User: The target is the phosphocarrier protein HPr from Aquisphaera: METRVDADAECPAPVARREVTIVNAYGLHMRPSTRFVKLAGTFRSDVWVDFRGARANGKSLLEMTCLGAEHGTSLEIEAKGPDAEQAVAALAELVAAGFHMDDENS
The starting antibody Fv, numbered sequentially along each chain (H: heavy, L: light; target residues unprefixed), is: VH: EVQLVESGPGLVQPSQSLSITCTVSGFSLDFYQIHWVRQSPGKGLEWLGVIYPVGTIYYNAAFISRLSITKDNSKSQVFFKMNSLQPNDTAVYYCDRGLNVETGEDYWGQGTLVTVSA VL: DVLMTQSPLSLPVSLGDQASISCRSSQTSVYSDGYTYLEWYLQKPGQSPKLLIYKGSNRAYGVPDRFSGSGSGTDFTLKISRVEAEDLGVYYCFQVFTPPYTFGGGTKLEIK

This is the structural model for those sequences.
């Protein structure tokens, strides 16, 4: 008979990933990064963004801006935690909507 | 300033539907999820569901057969509809912006009392 | 569903006392990432609940440092080092580990 003696058994945290393309004209500068970070902060999961071998904390404005991702380039969003799938879905939609940066379409 | 205000009918007859509107100000529904919670003497606080910025919804399974949450981001409104009310659905119903883990802030509406009469 | 059990149901105190409120979950609130997905709320009479603690031990904005959260796995504690009159009300734990998210039954902190 197997007896469980570990009262603090851990479960694997859910993980979600999604590739997205930058569609706003000036790419991932301060203003879109601010919007990304704001939205990411509403999720309890950790969020990371990978771009050309660089990895940024998706809740850090400085790290996100430093990625320097340009129009037409692709990012990978990764989230880990209880709301990981919802975080990735929301953040991918924000990126696909050009971060709601209406003034970068002209 | 961030505000959430629930507007509901007050009194509902058994088997009727409940509709509550949560009107928000000081933030955009493009960037924040809205949770619904109710509080009753018999069951305490119960989480009912969430609508995410992109419009996807996660319902508490206990309510999924009779609950619908929708929103209109351009009007800053979230709509809560629950069918087939019974007296044990009498509760204060809240909308809640949810925790932002970077700011450490949460915001709740004042709540609206819904009484289901016999 | 995750059942959250709080004790005591009522906690009478004198102002200046230390208070300790317990919450137990029917399954773990900790993932392999090491974070505790457990929150504490205070509801004062006539008010909506207000966040005190998130991720097990982080104080919410504006919450004084006399409030502390601790615990892991299935056992969690909220401590108040010196109770003040503004601290009176009902305290709820809330798990956000797995939907549906669930509240504890509440602990009423009141004057002896």
């Amino acid at each position: 008979m197997e007896t469980r003696v570990d009262a603090d058994a851990e479960c694997p945290a859910p993980v979600a990933r999604r590739e997205v393309t930058i569609v706003n004209a000036y790419g991932l500068h301060m203003r879109p990064s601010t919007r990304f970070v704001k939205l990411a902060g509403t999720f309890r999961s950790d969020v990371w963004v990978d771009f050309r071998g660089a990895r940024a904390n998706g809740k850090s404005l400085l790290e996100m801006t430093c990625l320097g991702a340009e129009h037409g380039t692709s990012l990978e969003i990764e989230a880990k935690g209880p709301d990981a799938e919802q975080a990735v879905a929301a953040l991918a939609e924000l990126v696909a909507a050009g971060f709601h940066m209406d003034d970068e379409n002209s | 300033e961030v505000q959430l205000v629930e507007s509901g009918p007050g009194l509902v007859q058994p088997s009727q539907s409940l509709s509550i509107t949560c009107t928000v100000s000081g933030f955009s529904l493009d960037f924040y999820q809205i949770h619904w919670v109710r509080q009753s003497p018999g069951k305490g606080l119960e989480w009912l569901g969430v609508i995410y910025p992109v419009g996807t919804i996660y319902y508490n399974a206990a309510f999924i057969s009779r609950l619908s949450i929708t929103k209109d981001n351009s009007k800053s409104q979230v709509f809560f509809k629950m069918n087939s009310l019974q007296p044990n659905d009498t509760a204060v119903y809240y909308c809640d912006r949810g925790l932002n883990v970077e700011t450490g802030e949460d915001y709740w509406g004042q709540g609206t009392l819904v009484t289901v009469s016999a | 569903d995750v059942l959250m059990t709080q004790s005591p149901l009522s906690l009478p105190v004198s102002l200046g006392d230390q208070a300790s409120i317990s919450c137990r979950s029917s399954q773990t609130s900790v993932y392999s990432d090491g974070y505790t997905y457990l929150e504490w709320y205070l509801q004062k009479p006539g008010q909506s609940p207000k966040l005190l603690i998130y991720k097990g031990s982080n104080r919410a904005y504006g919450v004084p440092d006399r409030f502390s959260g601790s615990g892991s796995g299935t056992d969690f504690t909220l401590k108040i080092s010196r109770v003040e009159a503004e601290d009176l009300g009902v305290y709820y734990c809330f798990q956000v580990f797995t939907p549906p998210y669930t509240f504890g039954g509440g602990t009423k902190l009141e004057i002896k």

Expert: All structures and outcomes here are computed predictions, not experimental measurements.

User: H:N100, in CDR-H3, rests against G41. How would H:N100D change the interaction with the target?

Expert: It is predicted to weaken it, so the starting design remains the current lead. The aspartate only grazes G41 and T42. It probably brings a charge to the end of this helix without gaining a partner.

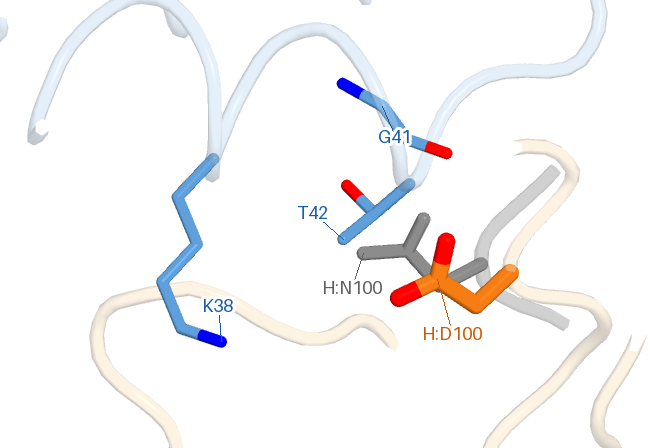
H:N100D near K38, G41 and T42, with the old side chain gray, the new one orange and target residues blue. Each close-up shows one of several predicted models, with close polar atoms joined by dashes; some don't hold up in repeat predictions, and the text doesn't count them.

User: H:F31 lies against R35, K38 and L94, and L:Y37 against R44 and P82. Does the binder bind better with H:F31E/L:Y37F?

Expert: No, it is predicted to bind worse. The pose changes: H:E31 only brushes T42, while L:F37 meets P14, K80 and G81. Losing the heavy-chain ring or the light-chain hydroxyl could be responsible.

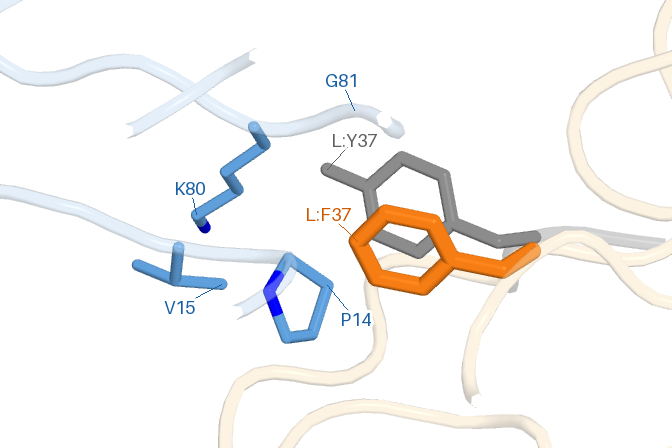
L:Y37F near P14, K80 and G81, with the old binder overlaid on the new pose.

User: H:V101 contacts G41, R44 and K59, and its backbone hydrogen-bonds to G41's. Estimate whether H:V101G improves, impairs or maintains binding.

Expert: It likely maintains predicted binding, and is not kept. Glycine preserves the backbone bond, which suggests that this matters more than valine's side chain.

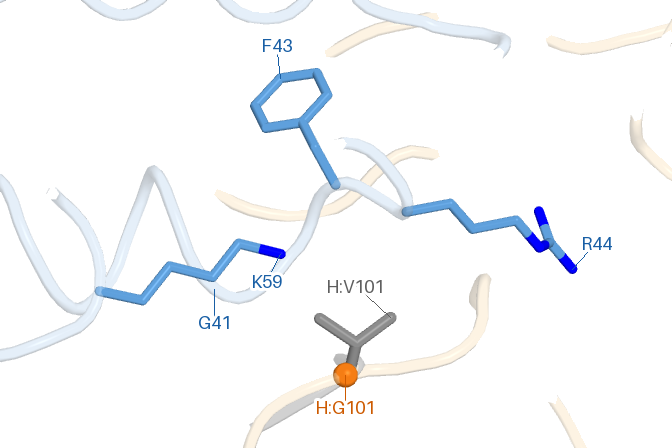
H:V101G near G41, R44 and K59.

User: L:S32, in CDR-L1, hydrogen-bonds to the backbone of C11 and A13. What would L:S32N do to the interaction?

Expert: The prediction shows little change, so the current lead stays. Asparagine retains bonds to both residues and touches P12, apparently doing much the same job.

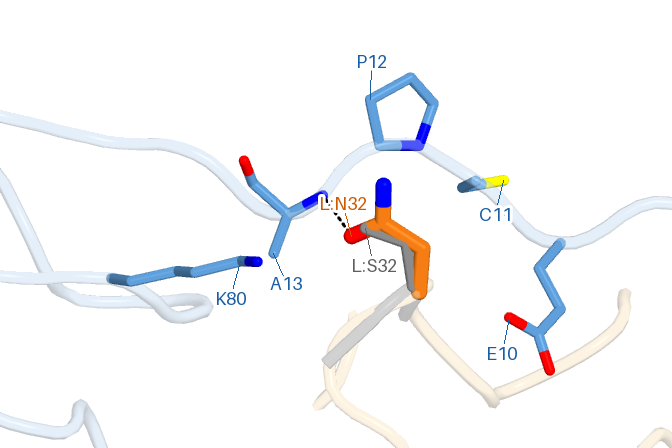
L:S32N beside C11, P12 and A13.

User: H:L99 only skims G41, T42 and R44, and L:T28 skims A9. Is binding better with H:L99Q/L:T28L?

Expert: No, worse in the prediction. H:Q99 stays just as marginal, while L:L28 settles against A9. Elsewhere, H:F31 loses K38 and H:V101 loses its packing against G41, which may outweigh the gains. Neither mutation can be blamed alone.

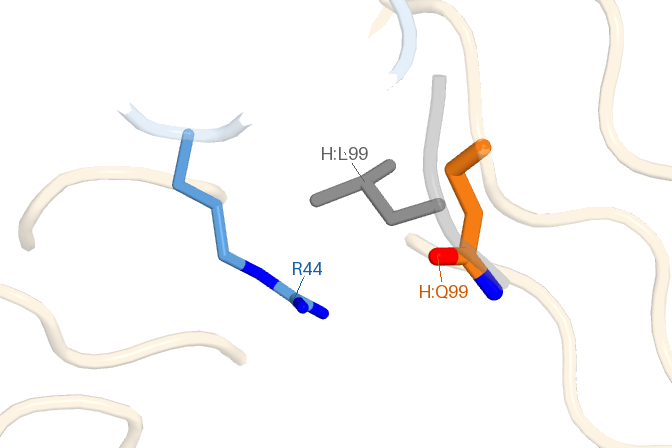
H:L99Q near R44.

User: Would H:F31L/H:L99Y improve, impair or maintain binding? It replaces the ring against R35, K38 and L94, and the leucine near G41, T42 and R44.

Expert: It likely improves predicted binding, and becomes the current lead. H:L31 nestles against K38 and L39, with a backbone hydrogen bond to T42, and H:Y99 lies against R44. Leucine may fit the helix surface better, and an aromatic ring suits arginine's flat, charged end, but their contributions cannot be separated.

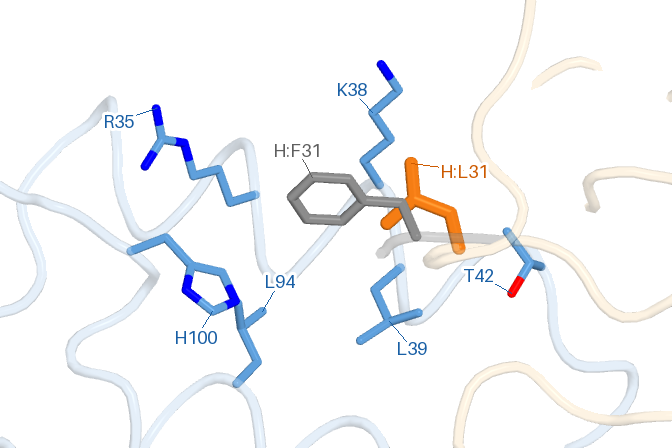
H:F31L among R35, K38, L39 and T42.

User: In the current lead, L:Y31 covers P12, A13 and P14. How would L:Y31H affect the interaction?

Expert: It likely wouldn't change predicted binding, and is not adopted. Histidine makes no lasting contact, so packing against this stretch of the target seems dispensable.

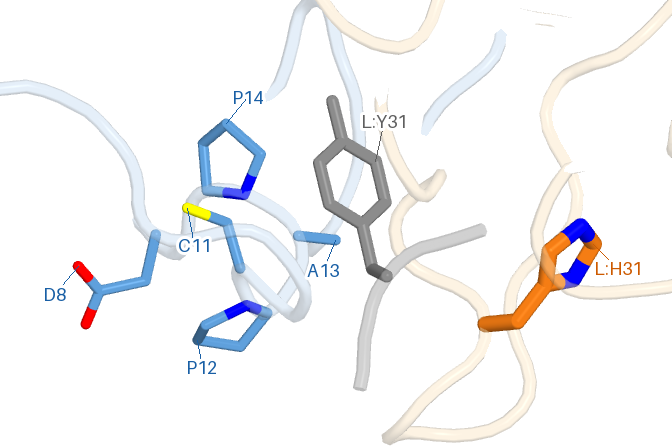
L:Y31H near P12, A13 and P14.

User: H:L31 touches K38 and L39 and bonds to T42, while H:Y99 touches R44. Does H:L31V/H:Y99E bind better?

Expert: No, the predicted binding is worse. H:V31 keeps L39 and the T42 bond but loses K38, and H:E99 forms a salt bridge with R44. That bridge apparently cannot make up for the smaller side chains, though either mutation could cause the drop.

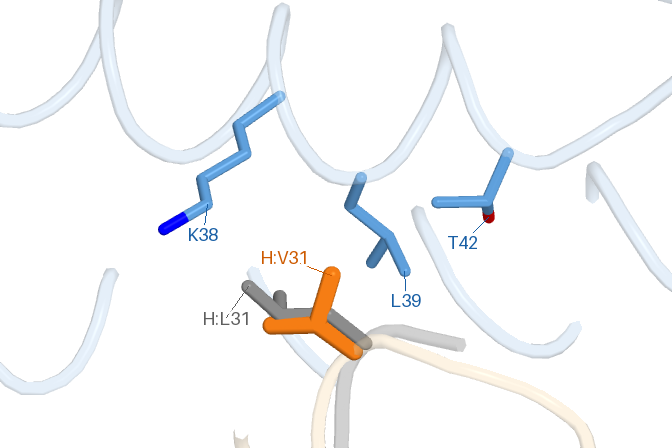
H:L31V near K38, L39 and T42.

User: H:E102 now makes only a glancing contact with G41. Estimate the effect of H:E102L.

Expert: It likely improves binding in the model, and joins the current lead. Leucine fits against V37, G41 and K59. The gain plausibly comes from replacing an unpaired charge with a hydrophobic group that covers the helix surface and lysine's hydrocarbon stem.

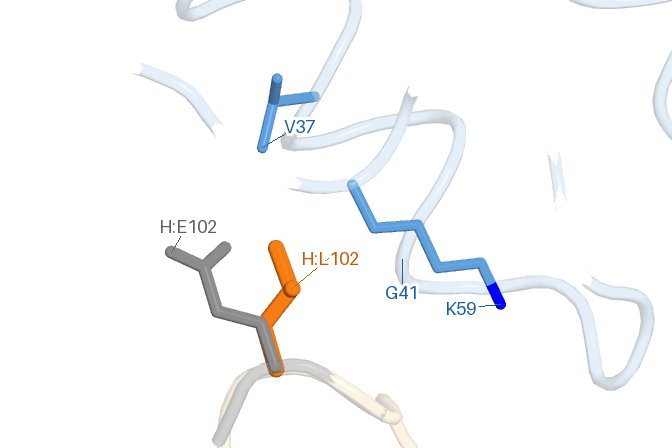
H:E102L beside V37, G41 and K59.

User: L:V96, in CDR-L3, sits against R44. How would L:V96A change the interaction?

Expert: It is expected to weaken it. Alanine still reaches R44, but H:L31 loses K38 and its T42 bond, and H:Q33 loses its bond to D83. Valine's bulk may help seat both chains, although the local contact does not explain the result.

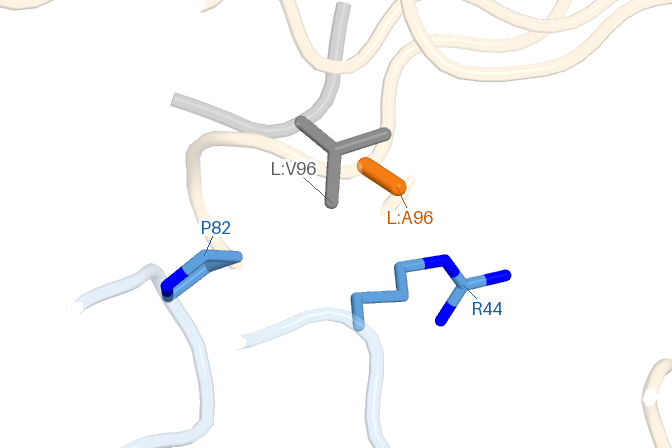
L:V96A near R44 and P82.

User: L:E39 forms a salt bridge with R44. Does the binder do better with L:E39Y?

Expert: No, it is predicted to bind far worse. Tyrosine touches R44 but cannot balance its charge. The pose shifts, and H:L31 loses K38, L39 and T42. The bridge probably anchors the whole arrangement.

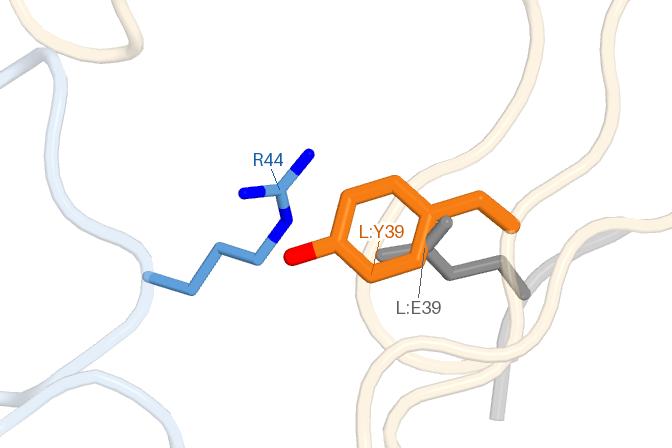
L:E39Y beside R44.

User: H:V54, in CDR-H2, contacts A89 and A90, and H:V101 has its backbone bond to G41. Does H:V54L/H:V101T improve, impair or maintain binding?

Expert: It likely improves predicted binding, and both mutations enter the current lead. H:L54 extends along the helix to E93 while keeping both alanines. H:T101 keeps the backbone bond and adds hydrogen bonds to K59 and G41's backbone. Either the longer reach or the new hydroxyl could account for the gain.

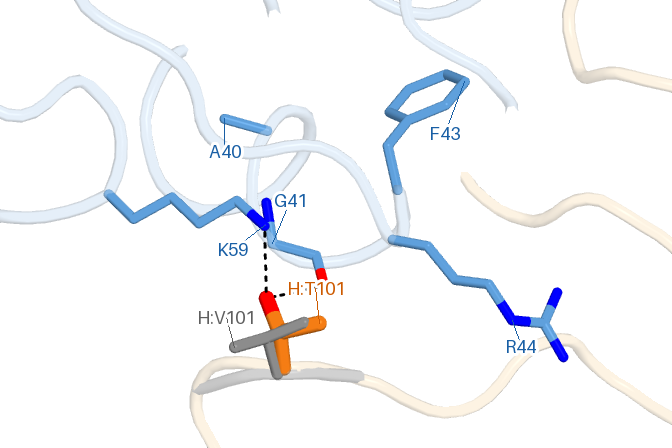
H:V101T near G41, R44 and K59.

User: L:Y31 touches A13 and P14, and L:Y35 rests on D46 and hydrogen-bonds to it. What would L:Y31H/L:Y35K do to the interaction?

Expert: It likely wouldn't alter predicted binding, so the current lead stands. The pose shifts, L:H31 just grazes E10, and L:K35 forms a salt bridge with D46. One polar partner for D46 may be about as good as another.

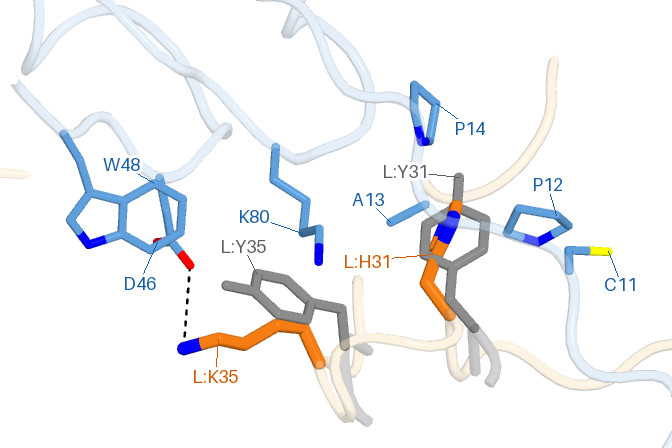
L:Y31H/L:Y35K with P12, A13, P14 and D46.

User: H:Y52 lies against D83 and Q86. Is binding better with H:Y52Q?

Expert: No, far worse according to the prediction. Glutamine touches F43 and hydrogen-bonds to Q86, but the pose shifts and H:L31 again loses K38, L39 and T42. The broad ring probably props the heavy chain in place as a flexible side chain cannot.

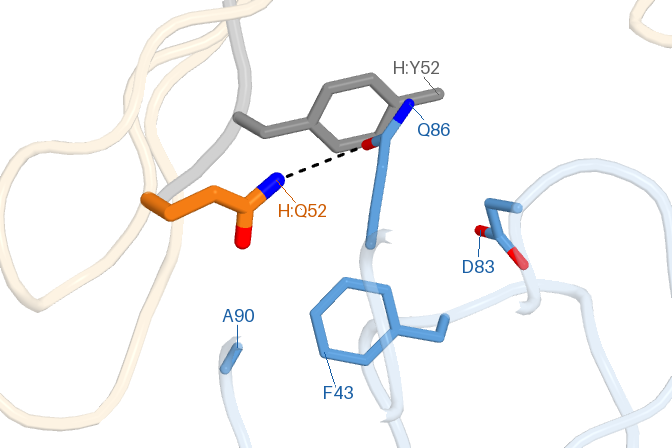
H:Y52Q near F43, D83 and Q86.

User: L:Y31 meets A13 and P14, while L:S32 now has no persistent contact. Estimate the effect of L:Y31P/L:S32E.

Expert: It likely maintains modelled binding, and is not carried forward. L:P31 has no stable contact, and L:E32 forms a salt bridge with K80. An exposed bridge may add little because water competes for both charges.

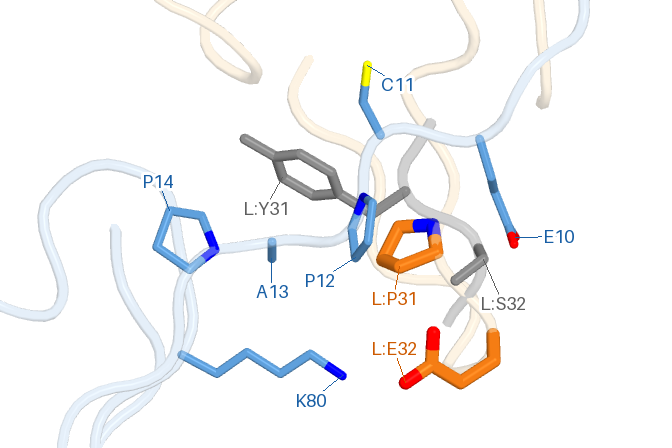
L:Y31P/L:S32E near A13, P14 and K80.

User: L:K55 forms a salt bridge with D46, and L:Y101 brushes P82. How would L:K55N/L:Y101M change the interaction?

Expert: It is predicted to make little difference, so the current lead is unchanged. The pose shifts, L:N55 loses steady contact, and L:M101 only skims R44. The D46 bridge appears to be optional.

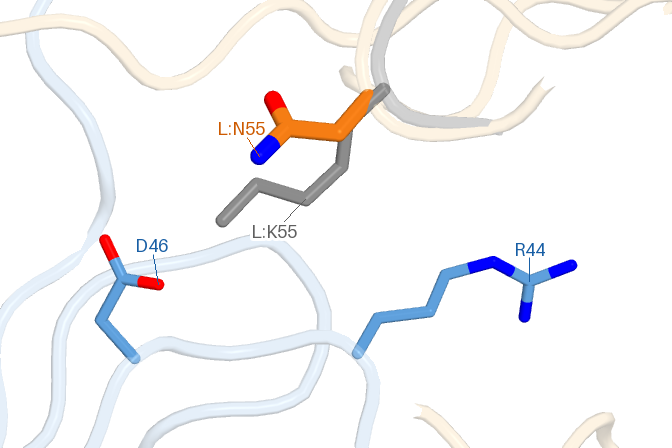
L:K55N near R44 and D46.

User: Which design is best overall?

Expert: The one from round 12, carrying H:F31L/H:V54L/H:L99Y/H:V101T/H:E102L. It is predicted to bind far better than the start, with a confidently modelled interface: VH: EVQLVESGPGLVQPSQSLSITCTVSGFSLDLYQIHWVRQSPGKGLEWLGVIYPLGTIYYNAAFISRLSITKDNSKSQVFFKMNSLQPNDTAVYYCDRGYNTLTGEDYWGQGTLVTVSA VL: DVLMTQSPLSLPVSLGDQASISCRSSQTSVYSDGYTYLEWYLQKPGQSPKLLIYKGSNRAYGVPDRFSGSGSGTDFTLKISRVEAEDLGVYYCFQVFTPPYTFGGGTKLEIK

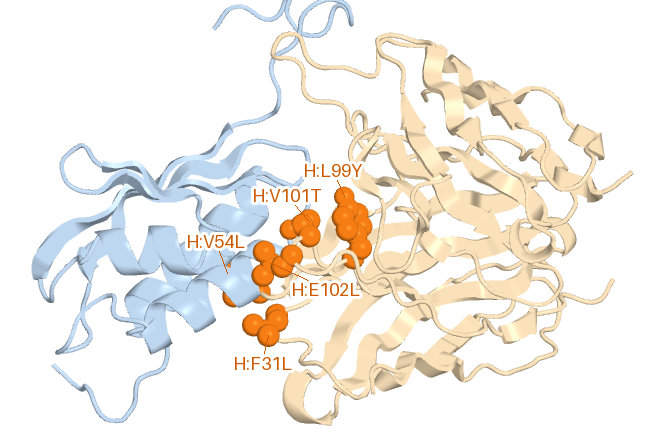
The whole final complex, with the target pale blue, the binder pale orange and side chains that differ from the start as orange spheres.

User: What does this target want from a binder?

Expert: The predictions favor a grip centred on R44 and the helix just before it. R44 takes an acidic partner at L:39, with tyrosines at H:99 and L:37 and valine at L:96 around it. On the other side, an aromatic ring at H:52 against D83 and Q86 appears to hold the pose.

The helices favor leucines: at H:102 against V37, G41 and K59, at H:31 against K38 and L39, and at H:54 along A89, A90 and E93. H:101 keeps a backbone bond to G41, and threonine there also reaches K59. Of these gains, only H:E102L is shown on its own.

L:31, L:32, L:35 and L:55 seem tolerant, and new salt bridges to D46 or K80 bring no predicted net gain. The predictions argue against replacing L:E39 or H:Y52, shrinking L:V96, or placing acidic side chains at H:100 or H:102.